# Mutating a helical minibinder against MobC

The binding site on MobC, a mobilization protein from Pseudomonas, posed a problem of mixed chemistry. Its helices presented a long, leucine-rich surface bordered by charged and polar side chains. A binder had to cover the hydrocarbon without crowding it or burying unpaired polar groups.

Target sequence: MSDKKAARSQVVAFRVPDEKFAPYEQKLKELGISKSDFFRKLLLERLDQVTIVAPSKDNAKLLFLYNKASNNLNQLAHRVHLAYKSEIVSERLYLKLMNSLAAIHALLLSGVDDADSG

Starting binder sequence: SEGLTPEEKEEEREEAKKRLRAFIGIMKPDSKEAMGKVLDIAKFLKEAGVSKENVDKFESKAEEIKQNFDQMVKEMEEELASI

Backbone model:
Amino acid sequence: MSDKKAARSQVVAFRVPDEKFAPYEQKLKELGISKSDFFRKLLLERLDQVTIVAPSKDNAKLLFLYNKASNNLNQLAHRVHLAYKSEIVSERLYLKLMNSLAAIHALLLSGVDDADSG
Amino acid sequence: SEGLTPEEKEEEREEAKKRLRAFIGIMKPDSKEAMGKVLDIAKFLKEAGVSKENVDKFESKAEEIKQNFDQMVKEMEEELASI
């Protein structure tokens, strides 16, 4: 029979990819403490250092601009594809146009990533 | 690749020219509009506090892509003139 008359508590559980956890596993072995003790100490001693960024209207505006640009790119891609199928443009020009559209799409994604990371 | 009369060949040439002209007429303004929206995102990134280094990289790449589109439109216009 265990002595479980301690104050109420919360269970916190999460998963960490093995490759990202490996440095912590080695550290825990060196310190000789449990995972629970380590992360509880880290959480409680560093709580005031955690910054949680709430979604803002600036983030919503960025997503709106991204979606609008992405819709234009999709329409352009469709028109370029139809021009190729109709033999209006050569395969060489078709590939250049499609590669440029893909580059814009990748650029848009990098802009979203940059805004998220600050 | 069938044996076409001179009149049929001229009709095909005129139709090809007409279709290429129509495609350029759509592609040119639509690419400008798309690139304009990409550059508006660059302005937003500046206002949102994204680092100057990352904003400069974004703008530089956006300008490079815009120049590539402008060149491809120019190539299509030259092709149209050669038909």
């Amino acid at each position: 029979m265990s002595d479980k008359k301690a104050a109420r508590s919360q269970v916190v559980a999460f998963r960490v990819p093995d490759e990202k956890f490996a440095p912590y596993e080695q550290k825990l072995k060196e310190l000789g403490i449990s995972k629970s003790d380590f992360f509880r100490k880290l959480l409680l001693e560093r709580l005031d250092q955690v910054t949680i960024v709430a979604p803002s209207k600036d983030n919503a505006k960025l997503l709106f601009l991204y979606n609008k640009a992405s819709n234009n790119l999709n329409q352009l891609a469709h028109r370029v594809h139809l021009a190729y199928k109709s033999e209006i443009v050569s395969e060489r020009l078709y590939l250049k146009l499609m590669n440029s559209l893909a580059a814009i799409h990748a650029l848009l994604l990098s802009g979203v990533d940059d805004a998220d990371s600050g | 690749s069938e044996g076409l009369t001179p009149e049929e060949k001229e009709e095909e040439r005129e139709e090809a020219k007409k279709r290429l002209r129509a495609f350029i007429g759509i592609m040119k303004p639509d690419s400008k509009e798309a690139m304009g929206k990409v550059l508006d995102i660059a302005k937003f990134l500046k206002e949102a506090g994204v680092s100057k280094e990352n904003v400069d990289k974004f703008e530089s790449k956006a300008e490079e892509i815009k120049q590539n589109f402008d060149q491809m439109v120019k190539e299509m216009e030259e092709e149209l003139a050669s038909i």

The 83-residue binder met this surface with two helices and the loop between them. Each variant was built on, and compared with, the reference, meaning the best design up to that point. All structures were models, and every gain, loss or lack of change was estimated by computation, not measured.

## Variant 1: Phe58His

Phe58, on the binder's second helix, lay against target Leu107 and Gly111. With histidine there, predicted binding was weaker. His58 kept Leu107 but lost Gly111, and binder Lys37 lost its hydrogen bond to target Asn72. Glycine leaves an open patch on a helix, which the smaller, more polar ring probably covered less well.

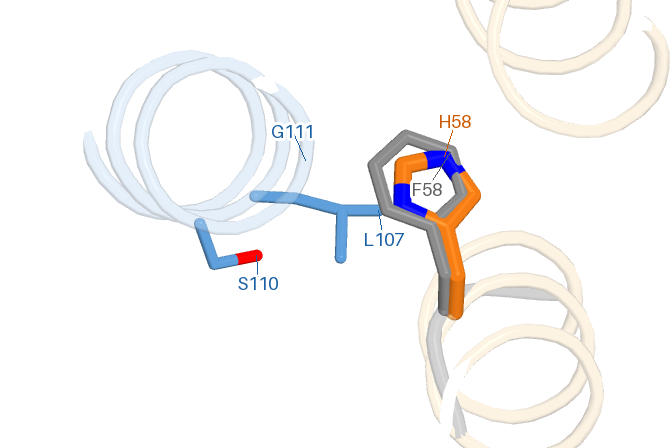
Phe58His near target Leu107, Ser110 and Gly111, with the old side chain gray, the new one orange and target residues blue. Here and below, any dashes link polar atoms that lie close in one sampled model; the text follows the consensus of the predictions, so the two can differ.

## Variant 2: Ile41Trp

On the binder's first helix, Ile41 touched target Leu65. The tryptophan variant ranked lower. Its indole reached target Leu62, Leu65, Tyr66, Leu108 and Val112, but binder Asp30 and Lys37 lost contacts further along the helix. The bulky ring may have made its own contacts at the cost of its neighbors' fit.

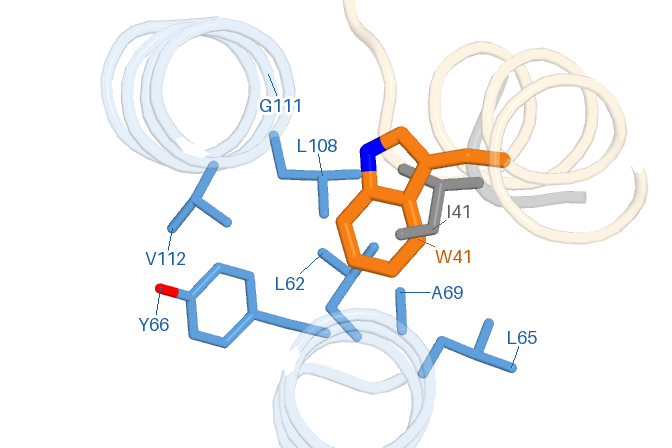
Ile41Trp with target Leu62, Leu65, Tyr66, Ala69, Leu108, Gly111 and Val112.

## Variant 3: Glu33Pro

Glu33, within the binder's first helix, only grazed target Asn72. Proline made a far poorer predicted binder, and the model could not place this variant reliably. Proline lacks the amide hydrogen that a helix needs, so it probably disturbed the backbone carrying much of the interface.

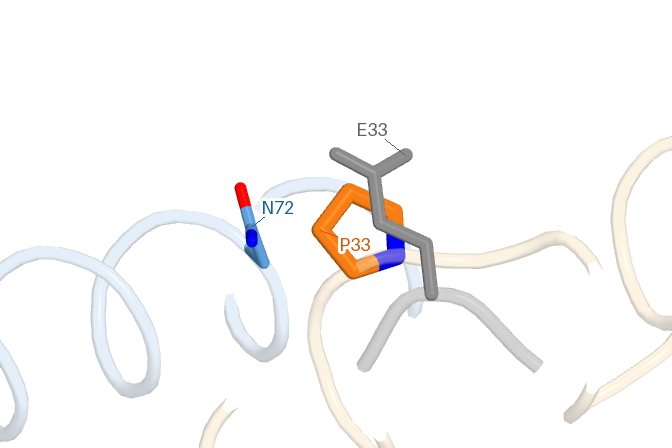
Glu33Pro beside target Asn72.

## Variant 4: Phe44Trp/Asn54His

Binder Phe44 rested against target Asp58, Lys61, Leu62 and Leu65, while Asn54, on the second helix, met target Asp114. Together the mutations were expected to reduce affinity. His54 kept Asp114, but Trp44 lost Leu62, and binder Lys37 parted from target Asn72. The larger ring may have fitted poorly, although either mutation could have been responsible.

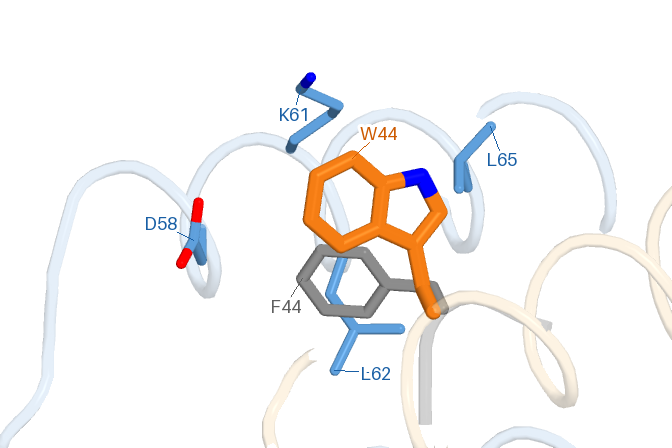
Phe44Trp with target Asp58, Lys61, Leu62 and Leu65.

## Variant 5: Ile41Val

This mutation removed one carbon from binder Ile41, the neighbor of target Leu65. The variant ranked higher and became the reference. Though smaller, Val41 touched target Leu62 and Leu108 as well as Leu65, while binder Lys37 gave up its hydrogen bond to target Asn72. Given the tryptophan result, a compact side chain seemed to let the helices settle together better.

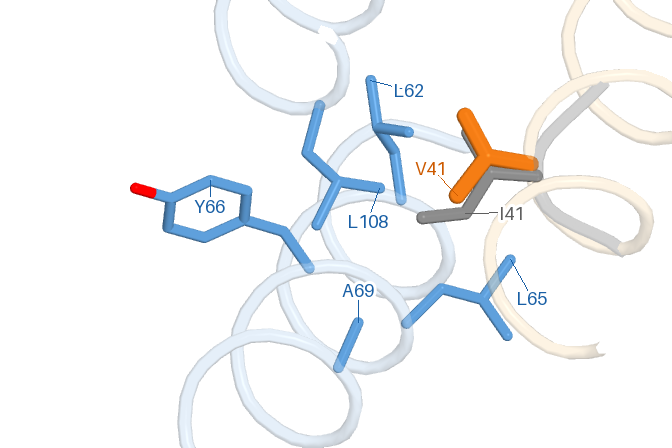
Ile41Val among target Leu62, Leu65, Tyr66, Ala69 and Leu108.

## Variant 6: Asn54Val

Binder Asn54 sat against target Asp114. Predicted binding weakened with valine. Val54 still met Asp114 and binder Leu45 gained target Ala115, but Val50, in the binder's loop, lost Asp114. Valine offers a carboxylate no polar partner. Histidine had also appeared in a lower-ranked variant, however, so polarity alone might not suffice.

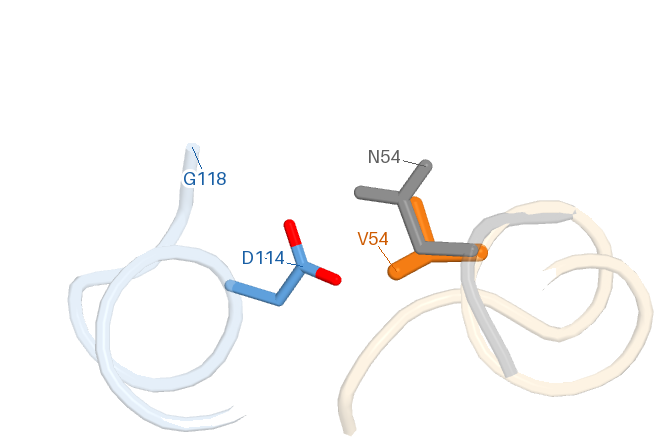
Asn54Val near target Asp114 and Gly118.

## Variant 7: Lys37Leu

In the reference, Lys37 of the binder's first helix lay against target Lys68 and Ala69. Leucine was expected to enhance affinity, and it was carried forward. Leu37 touched the same residues, pointing to chemistry as the likely cause. It could cover the alanine and the lysine's hydrocarbon stem without bringing two positive charges together.

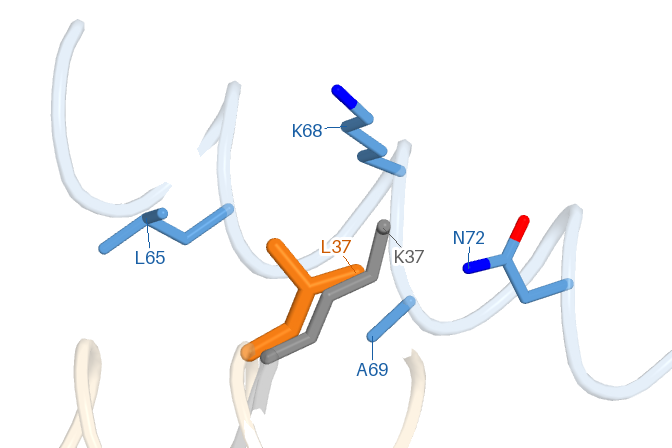
Lys37Leu with target Leu65, Lys68, Ala69 and Asn72.

## Variant 8: Leu37Arg/Glu79Arg

Binder Leu37 covered target Lys68 and Ala69, whereas Glu79, late in the second helix, had no consistent target partner. This variant ranked far lower. Arg37 added target Asn72 but put positive charge close to Lys68, and Arg79 merely brushed target Glu87 and Ile88. Repulsion at position 37 would fit the preceding result, though the two mutations were not separated.

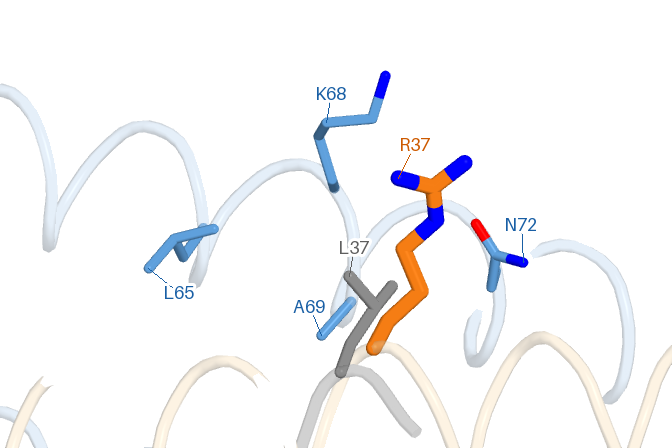
Leu37Arg with target Leu65, Lys68, Ala69 and Asn72.

## Variant 9: Phe44Asp

The ring of binder Phe44 now leaned on target Lys61 and Leu62. With aspartate, predicted binding was much weaker. Asp44 formed a salt bridge with Lys61 and touched target Leu62 and Leu65. The ion pair apparently could not repay the loss of aromatic surface and the cost of placing a carboxylate against leucines.

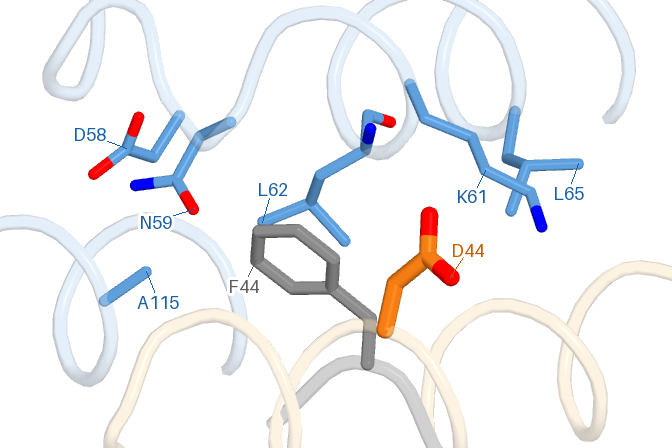
Phe44Asp with target Asp58, Asn59, Lys61, Leu62, Leu65 and Ala115.

## Variant 10: Glu33Thr/Met72Leu

Binder Glu33 skimmed target Asn72, and binder Met72, on the second helix, spanned target Leu93, Lys96 and Leu97. The ranking was essentially unchanged, so neither mutation was kept. Thr33 stayed marginal, and the binder's Leu72 retained Lys96 and Leu97 but lost Leu93. Tolerance of threonine supported the idea that proline had troubled the backbone.

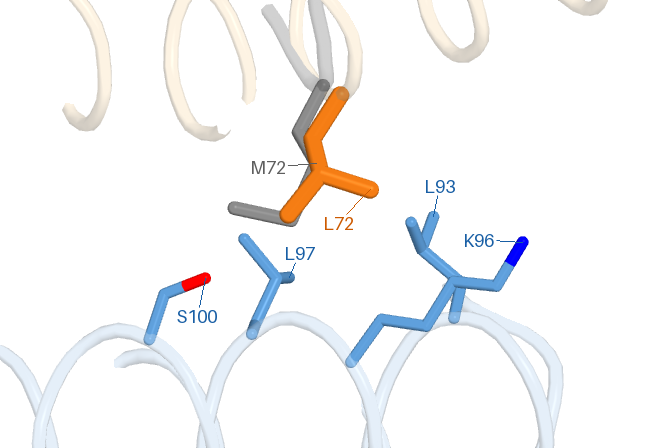
Met72Leu with target Leu93, Lys96, Leu97 and Ser100.

## Variant 11: Ser31Thr/Phe69Leu

Ser31, on the binder's first helix, had only a glancing contact with target Leu76. Phe69, on the second, touched target Leu97, Ser100, Leu101 and Ile104. The double mutant was a better predicted binder and became the reference. Thr31 pressed against Leu76, while Leu69 kept only Ser100. The added methyl group or relief of crowding could have helped, but the contacts did not settle which.

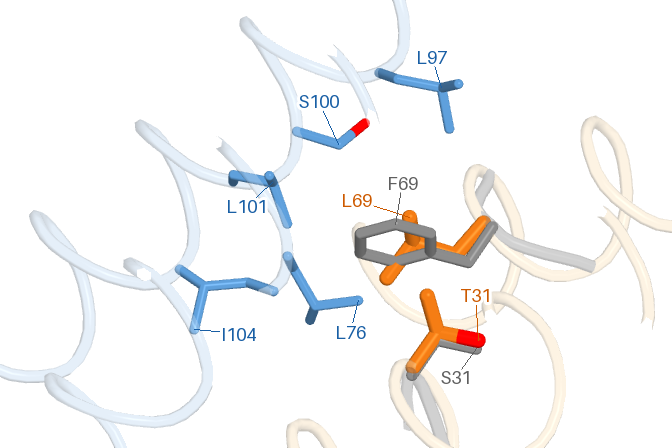
Phe69Leu and Ser31Thr with target Leu76, Leu97, Ser100, Leu101 and Ile104.

## Variant 12: Asp40Val/Phe58Trp

Asp40, on the binder's first helix, adjoined target Leu65, and binder Phe58 covered target Leu107 and Gly111. This pair was expected to reduce affinity sharply. Trp58 kept both contacts and hydrogen-bonded to target Ser110 and the Leu107 backbone. However, Val40 hardly reached Leu65, and binder Thr31, Leu37 and Val41 each lost a contact. Either mutation may have displaced the first helix.

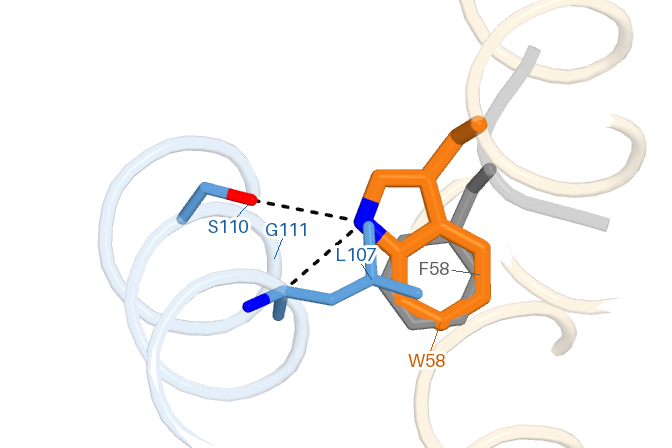
Phe58Trp with target Leu107, Ser110 and Gly111.

## Variant 13: Phe44Tyr

This mutation added a hydroxyl to binder Phe44, which touched target Asp58, Lys61 and Leu62. Predicted binding stayed about level, and the reference stood. Tyr44 kept those contacts and hydrogen-bonded to target Asn59 and the Asp58 backbone, while binder Leu45 lost target Ala115. The new bonds may have done little more than replace bonds to water.

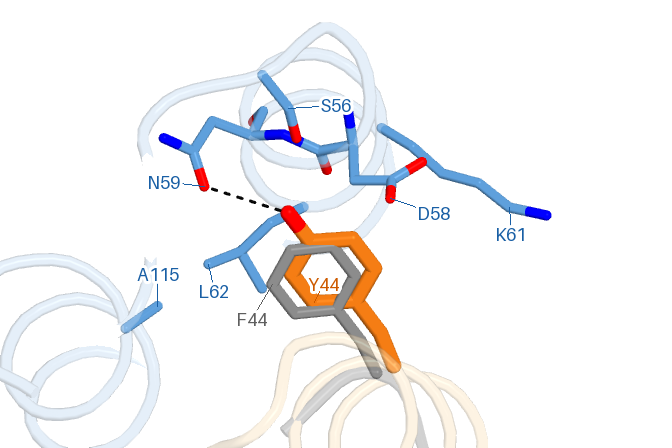
Phe44Tyr with target Ser56, Asp58, Asn59, Lys61, Leu62 and Ala115.

## Variant 14: Ala62Ser

Ala62, on the binder's second helix, sat at the fringe of target Leu107. Serine made no appreciable difference to the ranking and was not retained. Ser62 was equally peripheral, so its hydroxyl probably had little to gain or disrupt.

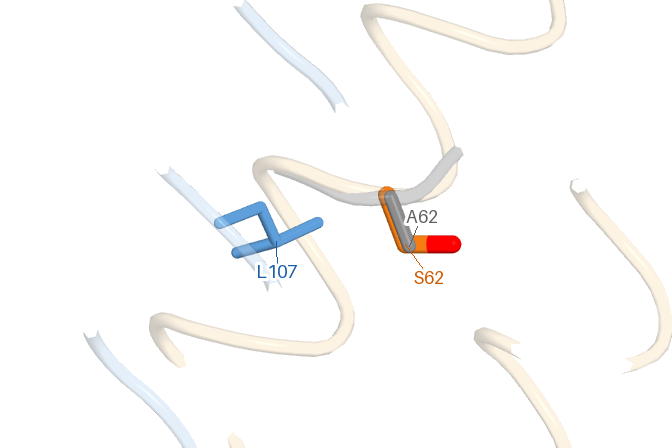
Ala62Ser beside target Leu107.

## Variant 15: Asp30Met

Asp30, on the binder's first helix, contacted target Leu76. The methionine variant was a comparable predicted binder, leaving the reference in place. Met30 kept Leu76 and extended to target Gln75. A flexible side chain at this polar border may have buried too little extra surface to matter.

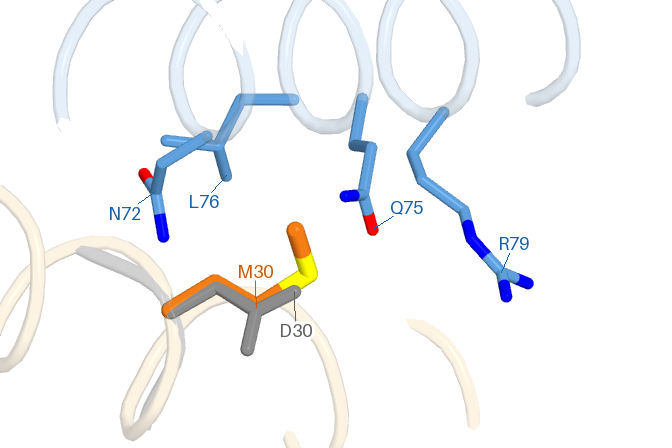
Asp30Met with target Asn72, Gln75, Leu76 and Arg79.

## Variant 16: Ala34Ile/Phe44Tyr

Ala34, on the binder's first helix, lay just within reach of target Asn72, Leu73 and Leu76. Binder Phe44 still met target Asp58, Lys61 and Leu62. Predicted binding was stronger, and both mutations entered the reference.

Ile34 made firm contact with alanine's neighbors and reached target Ile104, although binder Thr31 lost Leu76. Tyr44 again hydrogen-bonded to target Asn59 and the Asp58 backbone. Because tyrosine alone had been neutral on the same reference, the gain most likely came from isoleucine filling a largely nonpolar gap.

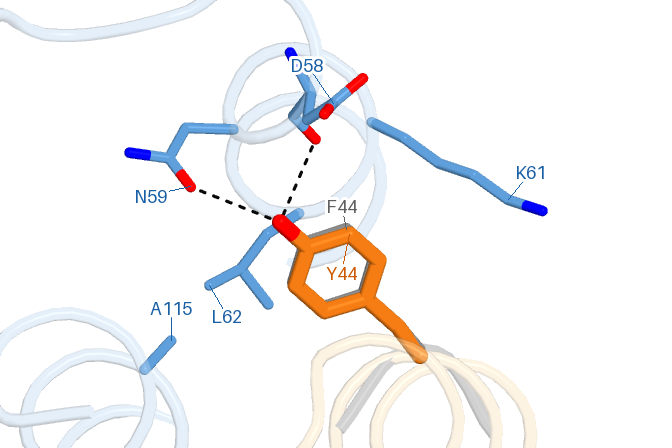
Phe44Tyr with target Asp58, Asn59, Lys61, Leu62 and Ala115.

## Variant 17: Val50Ile

Val50, in the binder's loop, touched target Asp114. With isoleucine the design ranked about the same, and valine was kept. Ile50 also reached target Gly118, while binder Tyr44 lost its hydrogen bond to target Asn59. An extra carbon by the target's terminus seemed to offer little.

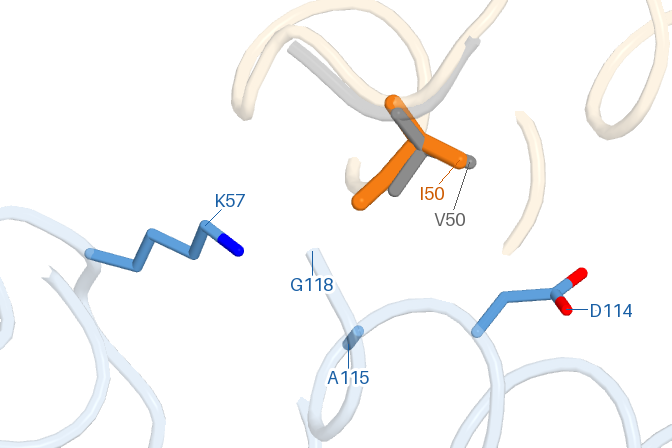
Val50Ile with target Lys57, Asp114, Ala115 and Gly118.

## The final design

The best design was variant 16, carrying Ser31Thr/Ala34Ile/Lys37Leu/Ile41Val/Phe44Tyr/Phe69Leu. It ranked far higher than the start, and its interface was predicted with confidence.

Final binder sequence: SEGLTPEEKEEEREEAKKRLRAFIGIMKPDTKEIMGLVLDVAKYLKEAGVSKENVDKFESKAEEIKQNLDQMVKEMEEELASI

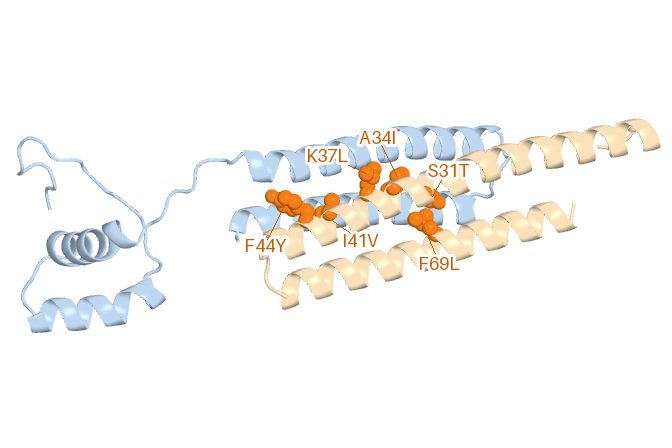
The whole final complex, with the target pale blue, the binder pale orange and side chains that differ from the start as orange spheres.

## What the predictions favored

MobC favored well-fitted nonpolar side chains along the binder's first helix. These were isoleucine at 34 against target Leu73, Leu76 and Ile104, uncharged leucine at 37 beside target Lys68, and compact valine at 41 against target Leu62 and Leu65. Position 44 suited phenylalanine or tyrosine.

On the second helix, phenylalanine remained the preferred residue at 58, over target Leu107 and Gly111, as did asparagine at 54, beside target Asp114. Binder Thr31 and Leu69 were favored as a pair. Binder Phe23, Met27 and Ile65 supplied further nonpolar contacts, and Glu75 formed a salt bridge with target Lys96, but none was varied. Binder positions 30, 50 and 62 tolerated the substitutions tried.

The predictions argued against proline within the first helix, positive charge at 37, a carboxylate at 44 and tryptophan at 41. Tryptophan at 44 or 58 was also suspect, though seen only in double mutants. Added hydrogen bonds or salt bridges did not by themselves improve predicted binding, which appeared to depend more on side chains that filled the available space without displacing their neighbors.